# Side-chain changes in a nanobody against a DUF3892 domain-containing protein

A binder to this site on a DUF3892 domain-containing protein from Chloroflexota faces a mixed chemical problem. Its strands and loops place hydrophobic side chains near charges of both signs and exposed backbone groups, so covering nonpolar surface must be reconciled with finding partners for polar atoms. All structures and effects on binding described here are computed estimates, not measurements.

Target sequence: MGTKKLDGLVEAVRYGPDGDIVAVRMYERRGPTYSDSKIISREELVKRLKKGQTIVAGERKMYLASTFQVRFPIRLAGEKGREKLVTTQETPPPHDQLDGVPVF

Starting nanobody sequence: QVQLQESGGGLVQPGGSLRLSCAASGSISSRDYVGWYRQAPGKQREPVAISLSEDLTVYAEPVKGRFTISRDNAQNKVYLQMNSLKPEDTAVYYCWLFRRRITSDSWGQGTQVTVSS

Structure prediction before any mutation:
Amino acid sequence: MGTKKLDGLVEAVRYGPDGDIVAVRMYERRGPTYSDSKIISREELVKRLKKGQTIVAGERKMYLASTFQVRFPIRLAGEKGREKLVTTQETPPPHDQLDGVPVF
Amino acid sequence: QVQLQESGGGLVQPGGSLRLSCAASGSISSRDYVGWYRQAPGKQREPVAISLSEDLTVYAEPVKGRFTISRDNAQNKVYLQMNSLKPEDTAVYYCWLFRRRITSDSWGQGTQVTVSS
């Protein structure tokens, strides 16, 4: 069972005082279209990734069509039970780290 | 753990082409991410091209339009076609497999690509 479409696109991230993500702002796939952006908690993002959803970092193009520029996957990495949210880092960082994603 | 072995690196002139291959010792799931990273001397290993699925790929900006990642499911191989090579593409290229179900990375040993006149 593979996915041929993005399930979600994260455009911005908020980090908490301990350095881990508390929320992201992302677009979600609704069948053939995508929602307006929504704030999604860390817990919900992790749940979706563990269900196998394909979620990427990227940005919405502001012209005519709702066109996205996909930059990199968002994934859980590191020791099971202590995974961190990352993009392309070779080594899991000590805290969540989405390189290149704007902070809000 | 799946073992990865790259091949196809070498010395090539600017403007030339190379095709890298990566052989996996086991099956690659459609849910898994596969890709290529590179590391130039004194630099951090950086992503080059990542296949999120058979129909969805992402590329680093410096290589867009010049590099193409592909896979051959029948042979458990991943490829990187590199065209219009530039001296700044000189690096060790690493095959990468991320098995999403178990959150496990696998890396090859790397293959050297050198672009010089």
């Amino acid at each position: 069972m593979g996915t041929k479409k993005l399930d979600g696109l994260v455009e911005a991230v908020r980090y908490g005082p301990d350095g881990d993500i508390v929320a992201v702002r992302m677009y979600e796939r609704r069948g053939p279209t995508y929602s307006d952006s929504k704030i999604i908690s860390r817990e919900e993002l992790v749940k979706r990734l563990k269900k196998g959803q394909t979620i990427v970092a990227g940005e919405r193009k502001m012209y005519l069509a709702s066109t996205f520029q996909v930059r990199f996957p968002i994934r859980l990495a590191g020791e099971k039970g202590r995974e961190k949210l990352v993009t392309t880092q070779e080594t899991p960082p000590p805290h969540d780290q989405l390189d290149g994603v704007p902070v809000f | 753990q799946v073992q990865l072995q790259e091949s196809g690196g070498g010395l090539v002139q600017p403007g030339g082409s190379l095709r890298l291959s990566c052989a996996a010792s086991g099956s690659i799931s459609s849910r898994d991410y596969v890709g290529w990273y590179r590391q130039a001397p004194g630099k951090q290993r950086e992503p080059v091209a990542i296949s999120l699925s058979e129909d969805l790929t992402v590329y680093a900006e410096p290589v867009k339009g010049r590099f193409t990642i592909s896979r051959d499911n029948a042979q458990n191989k991943v490829y990187l076609q590199m065209n219009s090579l530039k001296p700044e593409d000189t690096a060790v290229y690493y095959c990468w497999l991320f098995r999403r179900r178990i959150t496990s990375d696998s890396w090859g040993q790397g293959t050297q690509v050198t672009v010089s006149s």

Numbering is sequential along each chain, without an antibody scheme. Residues belong to the nanobody unless identified as the target's.

In the starting design, Y33, I50 and L52 gather around target P73, while W96, F98 and D105 engage target R75. R100 hydrogen-bonds to the backbone of target G52 and Q53, and framework residues reach target F72, T88 and E90. This design is the initial running best, and each candidate is made from the running best and compared with it.

## R31W and Y33D

With R31W and Y33D applied in CDR1, predicted binding is greatly reduced. R31 only grazes target G52, whereas Y33 lies against target P73, and the candidate has no reliable bound pose. Aromatic rings suit proline, so substituting a small carboxylate plausibly removes useful packing, although the bulky tryptophan may also contribute. Neither change is kept.

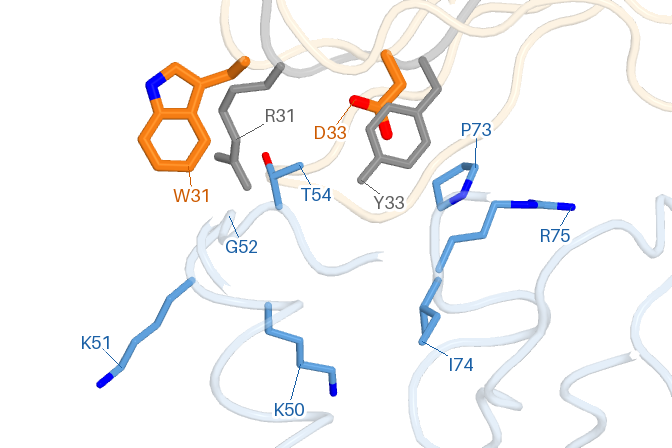
Y33D and R31W near target G52, T54 and P73, with old side chains in gray, new ones in orange and target residues in blue. The close-ups each come from a single predicted structure, whose polar contacts are dashed; the discussion ignores those that don't recur across predictions.

## T103Y and D105G

Carrying T103Y and D105G in CDR3, the modelled complex appears less stable than the running best. Y103 retains the threonine's contact with target L76 and adds target E83, but G105 forfeits the salt bridge to target R75. The pose shifts: Y37 moves from target T88 to target R71 and F72, and R45 stops packing against target E90. The missing charge pair may allow this slippage. The pair is dropped.

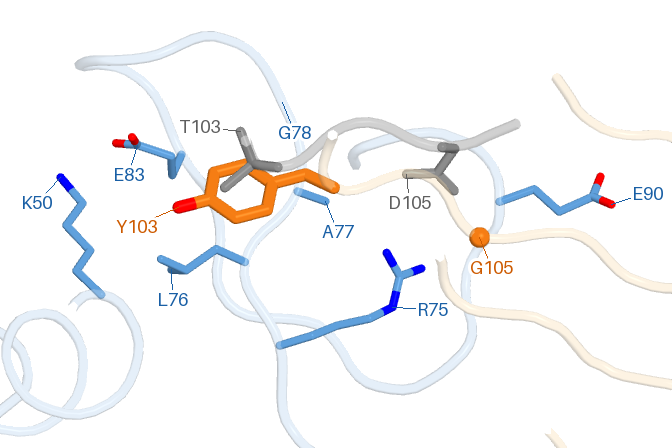
T103Y and D105G beside target R75, L76, E83 and E90.

## I50T and L56S

The affinity of the I50T/L56S variant is estimated to be far lower than that of the running best. In CDR2, I50 ordinarily covers target P73 and L56 meets target L6. Smaller hydroxyl side chains probably serve these nonpolar partners poorly, but the candidate cannot be placed with confidence and the two effects remain inseparable. Both are discarded.

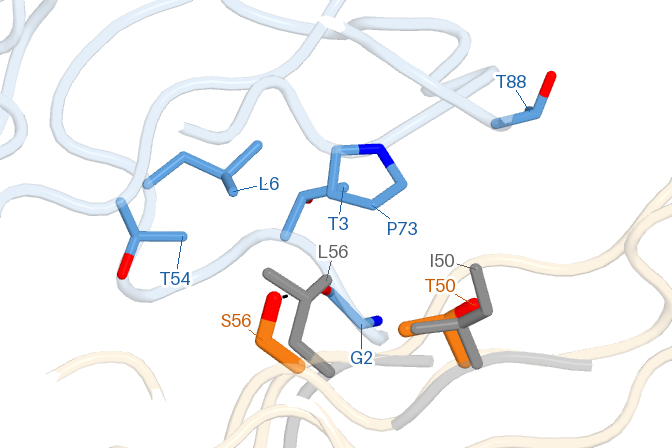
L56S and I50T near target L6, T54 and P73.

## R31N and F98L

With R31N in CDR1 and F98L in CDR3, binding is predicted to weaken sharply, and no dependable pose emerges. R31 has little contact to lose, but F98 rests on target R75. Leucine preserves hydrophobicity without the flat aromatic face that can accommodate an arginine, which suggests that greasiness alone is insufficient here. The running best stands.

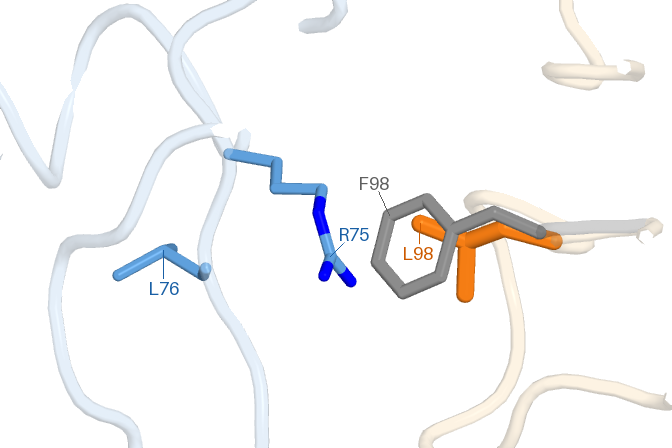
F98L, laid onto the earlier design's pose, beside target R75 and L76.

## Y33Q and D105Q

Carrying Y33Q and D105Q, the computed complex appears much less stable than the running best. The changes remove both the ring on target P73 and the negative charge paired with target R75. Glutamine can hydrogen-bond but supplies neither feature, so either loss could explain why the binding mode becomes uncertain. Neither change is retained.

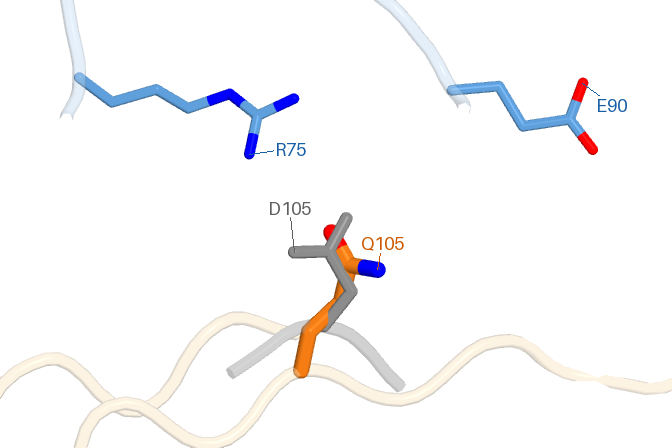
D105Q, superimposed on the earlier design's pose, with target R75 and E90.

## Y33Q and D55W

The Y33Q/D55W variant's estimated affinity falls far below that of the running best, with no credible pose. D55 in CDR2 normally touches target K4, and tryptophan puts a large neutral ring in place of an acid near that lysine. Every replacement of Y33 has accompanied a steep decline, consistent with a need for its ring on target P73, though none is tested alone. The candidate is set aside.

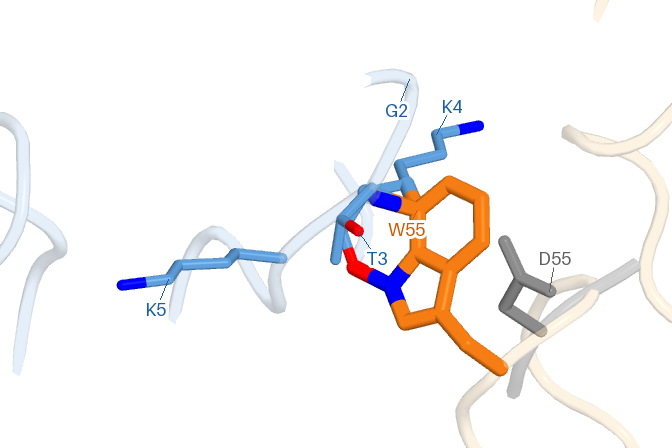
D55W next to target G2, T3, K4 and K5.

## R31S and D105R

With R31S and D105R applied, predicted binding drops steeply and the model finds no convincing arrangement. Serine gives up only a marginal contact with target G52. Arginine at position 105, however, turns the salt bridge with target R75 into a pairing of like charges, making repulsion the likelier cause. Both changes are left behind.

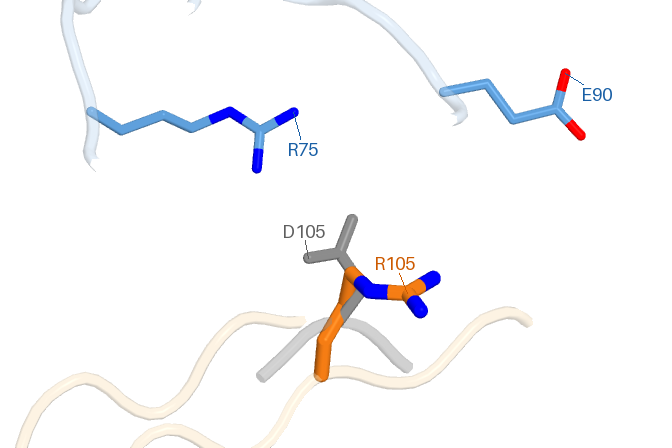
D105R, placed on the earlier design's pose, near target R75 and E90.

## S53L and R100D

Carrying S53L and R100D, the complex is predicted to be far less stable than the running best. S53 in CDR2 has no persistent target contact, while R100 in CDR3 bonds to the backbone of target G52 and Q53. Aspartate is shorter and cannot donate hydrogen bonds to carbonyls, a possible reason that no trustworthy pose remains. Added bulk at position 53 could also interfere. The pair is not kept.

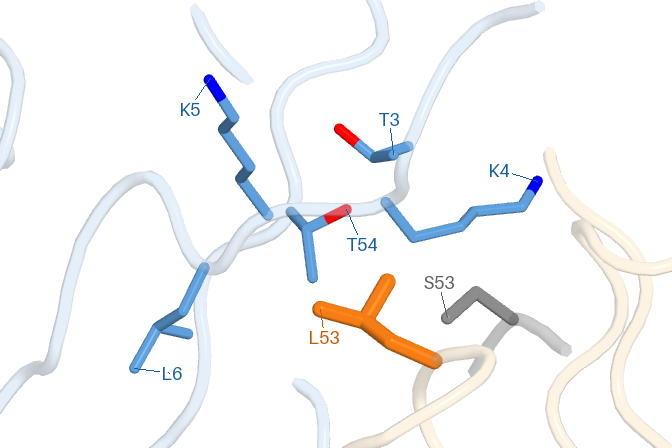
S53L near target K4, L6 and T54.

## F98N and D105N

The F98N/D105N variant is estimated to have much lower affinity than the running best, and its placement is unresolved. Both original residues engage target R75, one with a ring and the other with a charge. Two small neutral amides provide neither, presumably leaving the arginine poorly held. The running best is unchanged.

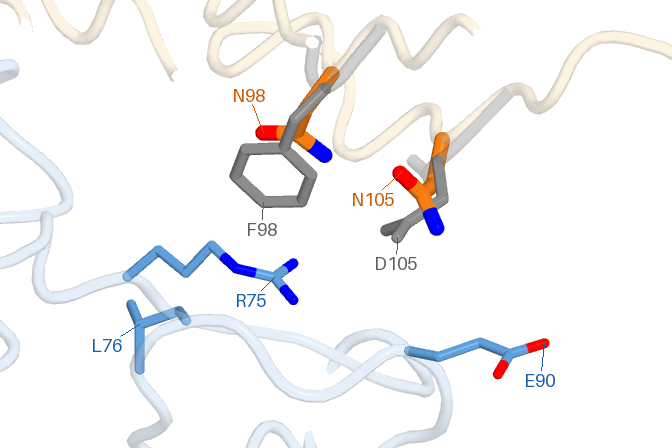
D105N and F98N, overlaid on the earlier design's pose, with target R75, L76 and E90.

## F98Y and R100N

With F98Y and R100N applied, predicted binding is roughly maintained. Y98 still lies against target R75 and adds a hydrogen bond to the backbone of target L76. N100 loses the arginine's backbone bonds and merely brushes target L49 and G52. Contacts of P47, D55 and V58 with target F72, K4 and R71, respectively, also lapse. A gain at position 98 may offset these losses, but the candidate does not displace the running best.

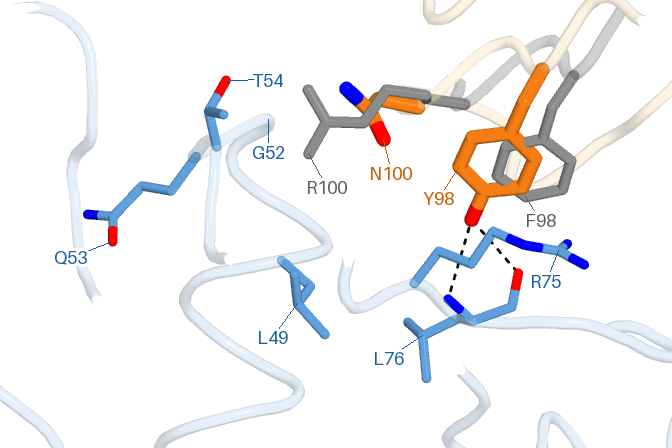
R100N and F98Y with target G52, Q53, R75 and L76.

## L56M and R100M

Carrying L56M and R100M, the modelled complex appears far less stable than the running best. M56 extends from target L6 to target V70, and Y33 gains target T54, but P47 and V58 both lose target F72. M100 rests against target G52 without the former hydrogen bonds there and at target Q53. The new nonpolar contacts seem not to compensate for these losses, and both changes are dropped.

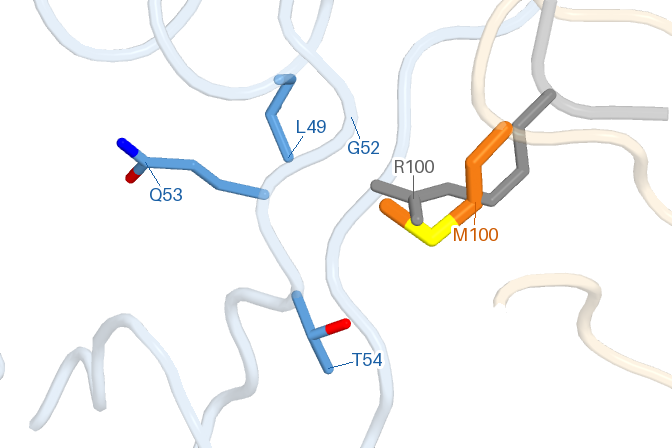
R100M beside target L49, G52, Q53 and T54.

## R31K and T103P

The R31K/T103P variant's estimated affinity is lower than that of the running best. K31 loses the faint contact with target G52, P103 scarcely reaches the target L76 on which threonine sits, and D55 separates from target K4. Proline's constrained backbone may keep CDR3 from settling against the target strand. Neither change advances.

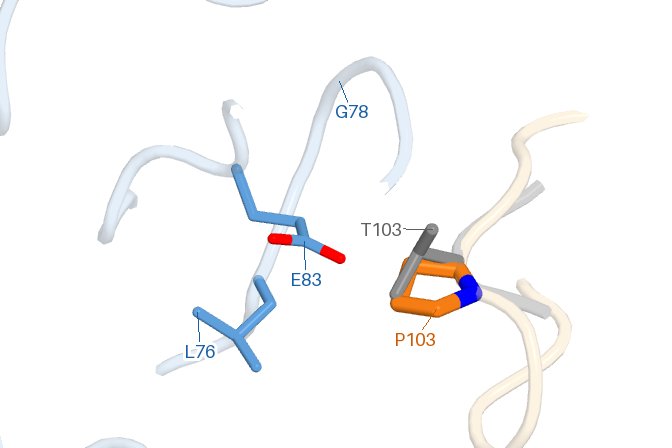
T103P near target L76, G78 and E83.

## S53Q and D105Y

With S53Q and D105Y applied, computed binding is greatly reduced and no pose is well supported. S53 has no stable contact to surrender, whereas D105 again gives up its salt bridge to target R75. Glycine, glutamine, arginine, asparagine and tyrosine at position 105 all accompany declines, pointing to a preference for negative charge, though each comes with a second change. The running best stands.

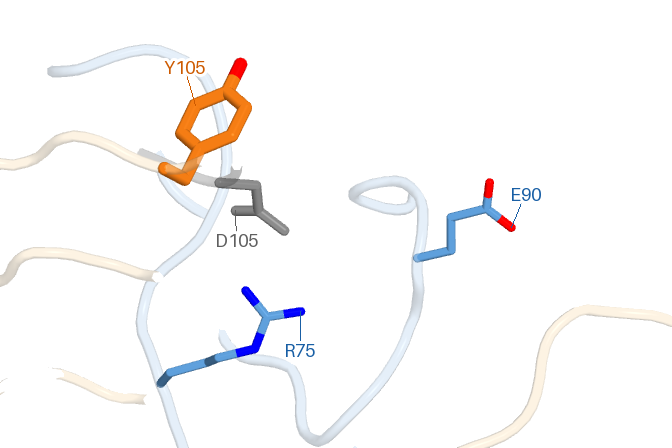
D105Y, laid onto the earlier design's pose, beside target R75 and E90.

## R31K and F98P

Carrying R31K and F98P, the complex is predicted to be much less stable than the running best, with no reliable geometry. Because R31K still permits a defined pose alongside T103P, F98P is the stronger suspect. Proline removes the aromatic face from target R75 and may distort the base of CDR3. Both changes are discarded.

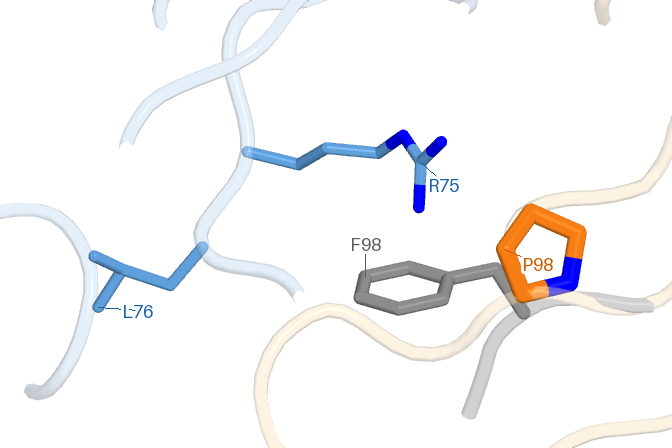
F98P, superimposed on the earlier design's pose, with target R75 and L76.

## S29Y and T103V

The S29Y/T103V variant's affinity is estimated to be higher than that of the running best. Position 29 in CDR1 makes no lasting target contact as either residue. V103 keeps target L76 and adds target A77. Valine preserves threonine's branched shape while replacing its hydroxyl with a methyl, which plausibly suits this nonpolar patch, although an indirect effect of Y29 is not excluded. Both changes enter the new running best.

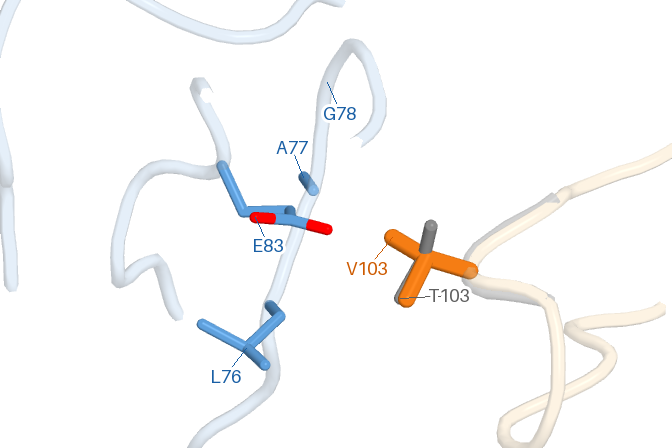
T103V beside target L76, A77, G78 and E83.

## T57I and F98Y

With T57I and F98Y added, predicted binding is greatly enhanced. Position 57 in CDR2 has no consistent target contact before or after, and neighbouring L56 loses target L6. Y98 keeps a ring against target R75 and again bonds to the backbone of target L76, presumably through its hydroxyl. This time the R100 side chain is still present, which may let the benefit show, but a contribution from I57 cannot be separated. Both changes are kept.

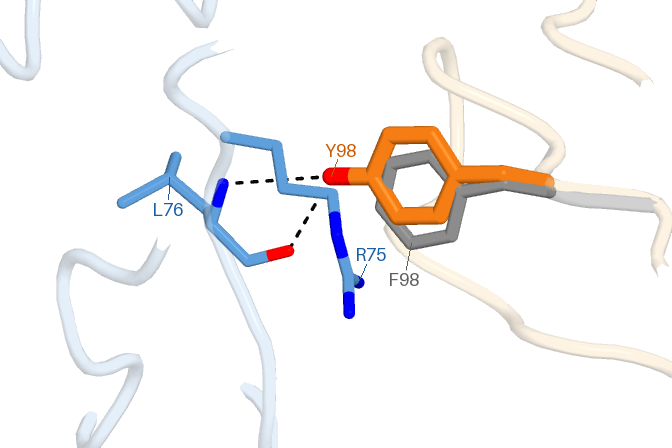
F98Y with target R75 and L76.

## The resulting design

The best design overall carries S29Y, T57I, F98Y and T103V. Its interface is modelled with confidence, and its predicted binding is far stronger than that of the starting nanobody.

Final sequence: QVQLQESGGGLVQPGGSLRLSCAASGSIYSRDYVGWYRQAPGKQREPVAISLSEDLIVYAEPVKGRFTISRDNAQNKVYLQMNSLKPEDTAVYYCWLYRRRIVSDSWGQGTQVTVSS

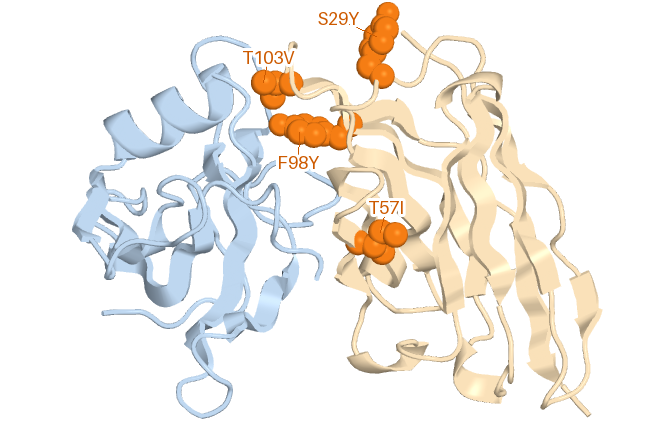
The whole final complex, with the target in pale blue, the nanobody in pale orange and side chains that differ from the start as orange spheres.

## What the target wants from a binder

The predictions favor surrounding target R75 with aromatic rings at positions 96 and 98 and an aspartate at 105. Tyrosine at 98 also reaches the backbone of target L76, and a compact hydrophobic residue such as V103 fits target L76 and A77. At position 100 they favor a long hydrogen-bond donor: the final R100 engages target G52, Q53 and T54.

The favored model covers target F72 and P73 with the aromatic and nonpolar surfaces of Y33, P47, I50, L52 and V58. It also retains framework contacts that no candidate tests directly, from Y37 to target T88 and from R45 and W107 to target E90.

The predictions disfavor removing or reversing the charge at 105, losing the rings at 33 or 98, placing proline at 98 or 103, and making 50 and 56 small and polar together. Since all changes are made in pairs, these preferences are inferences, firmest where several candidates agree.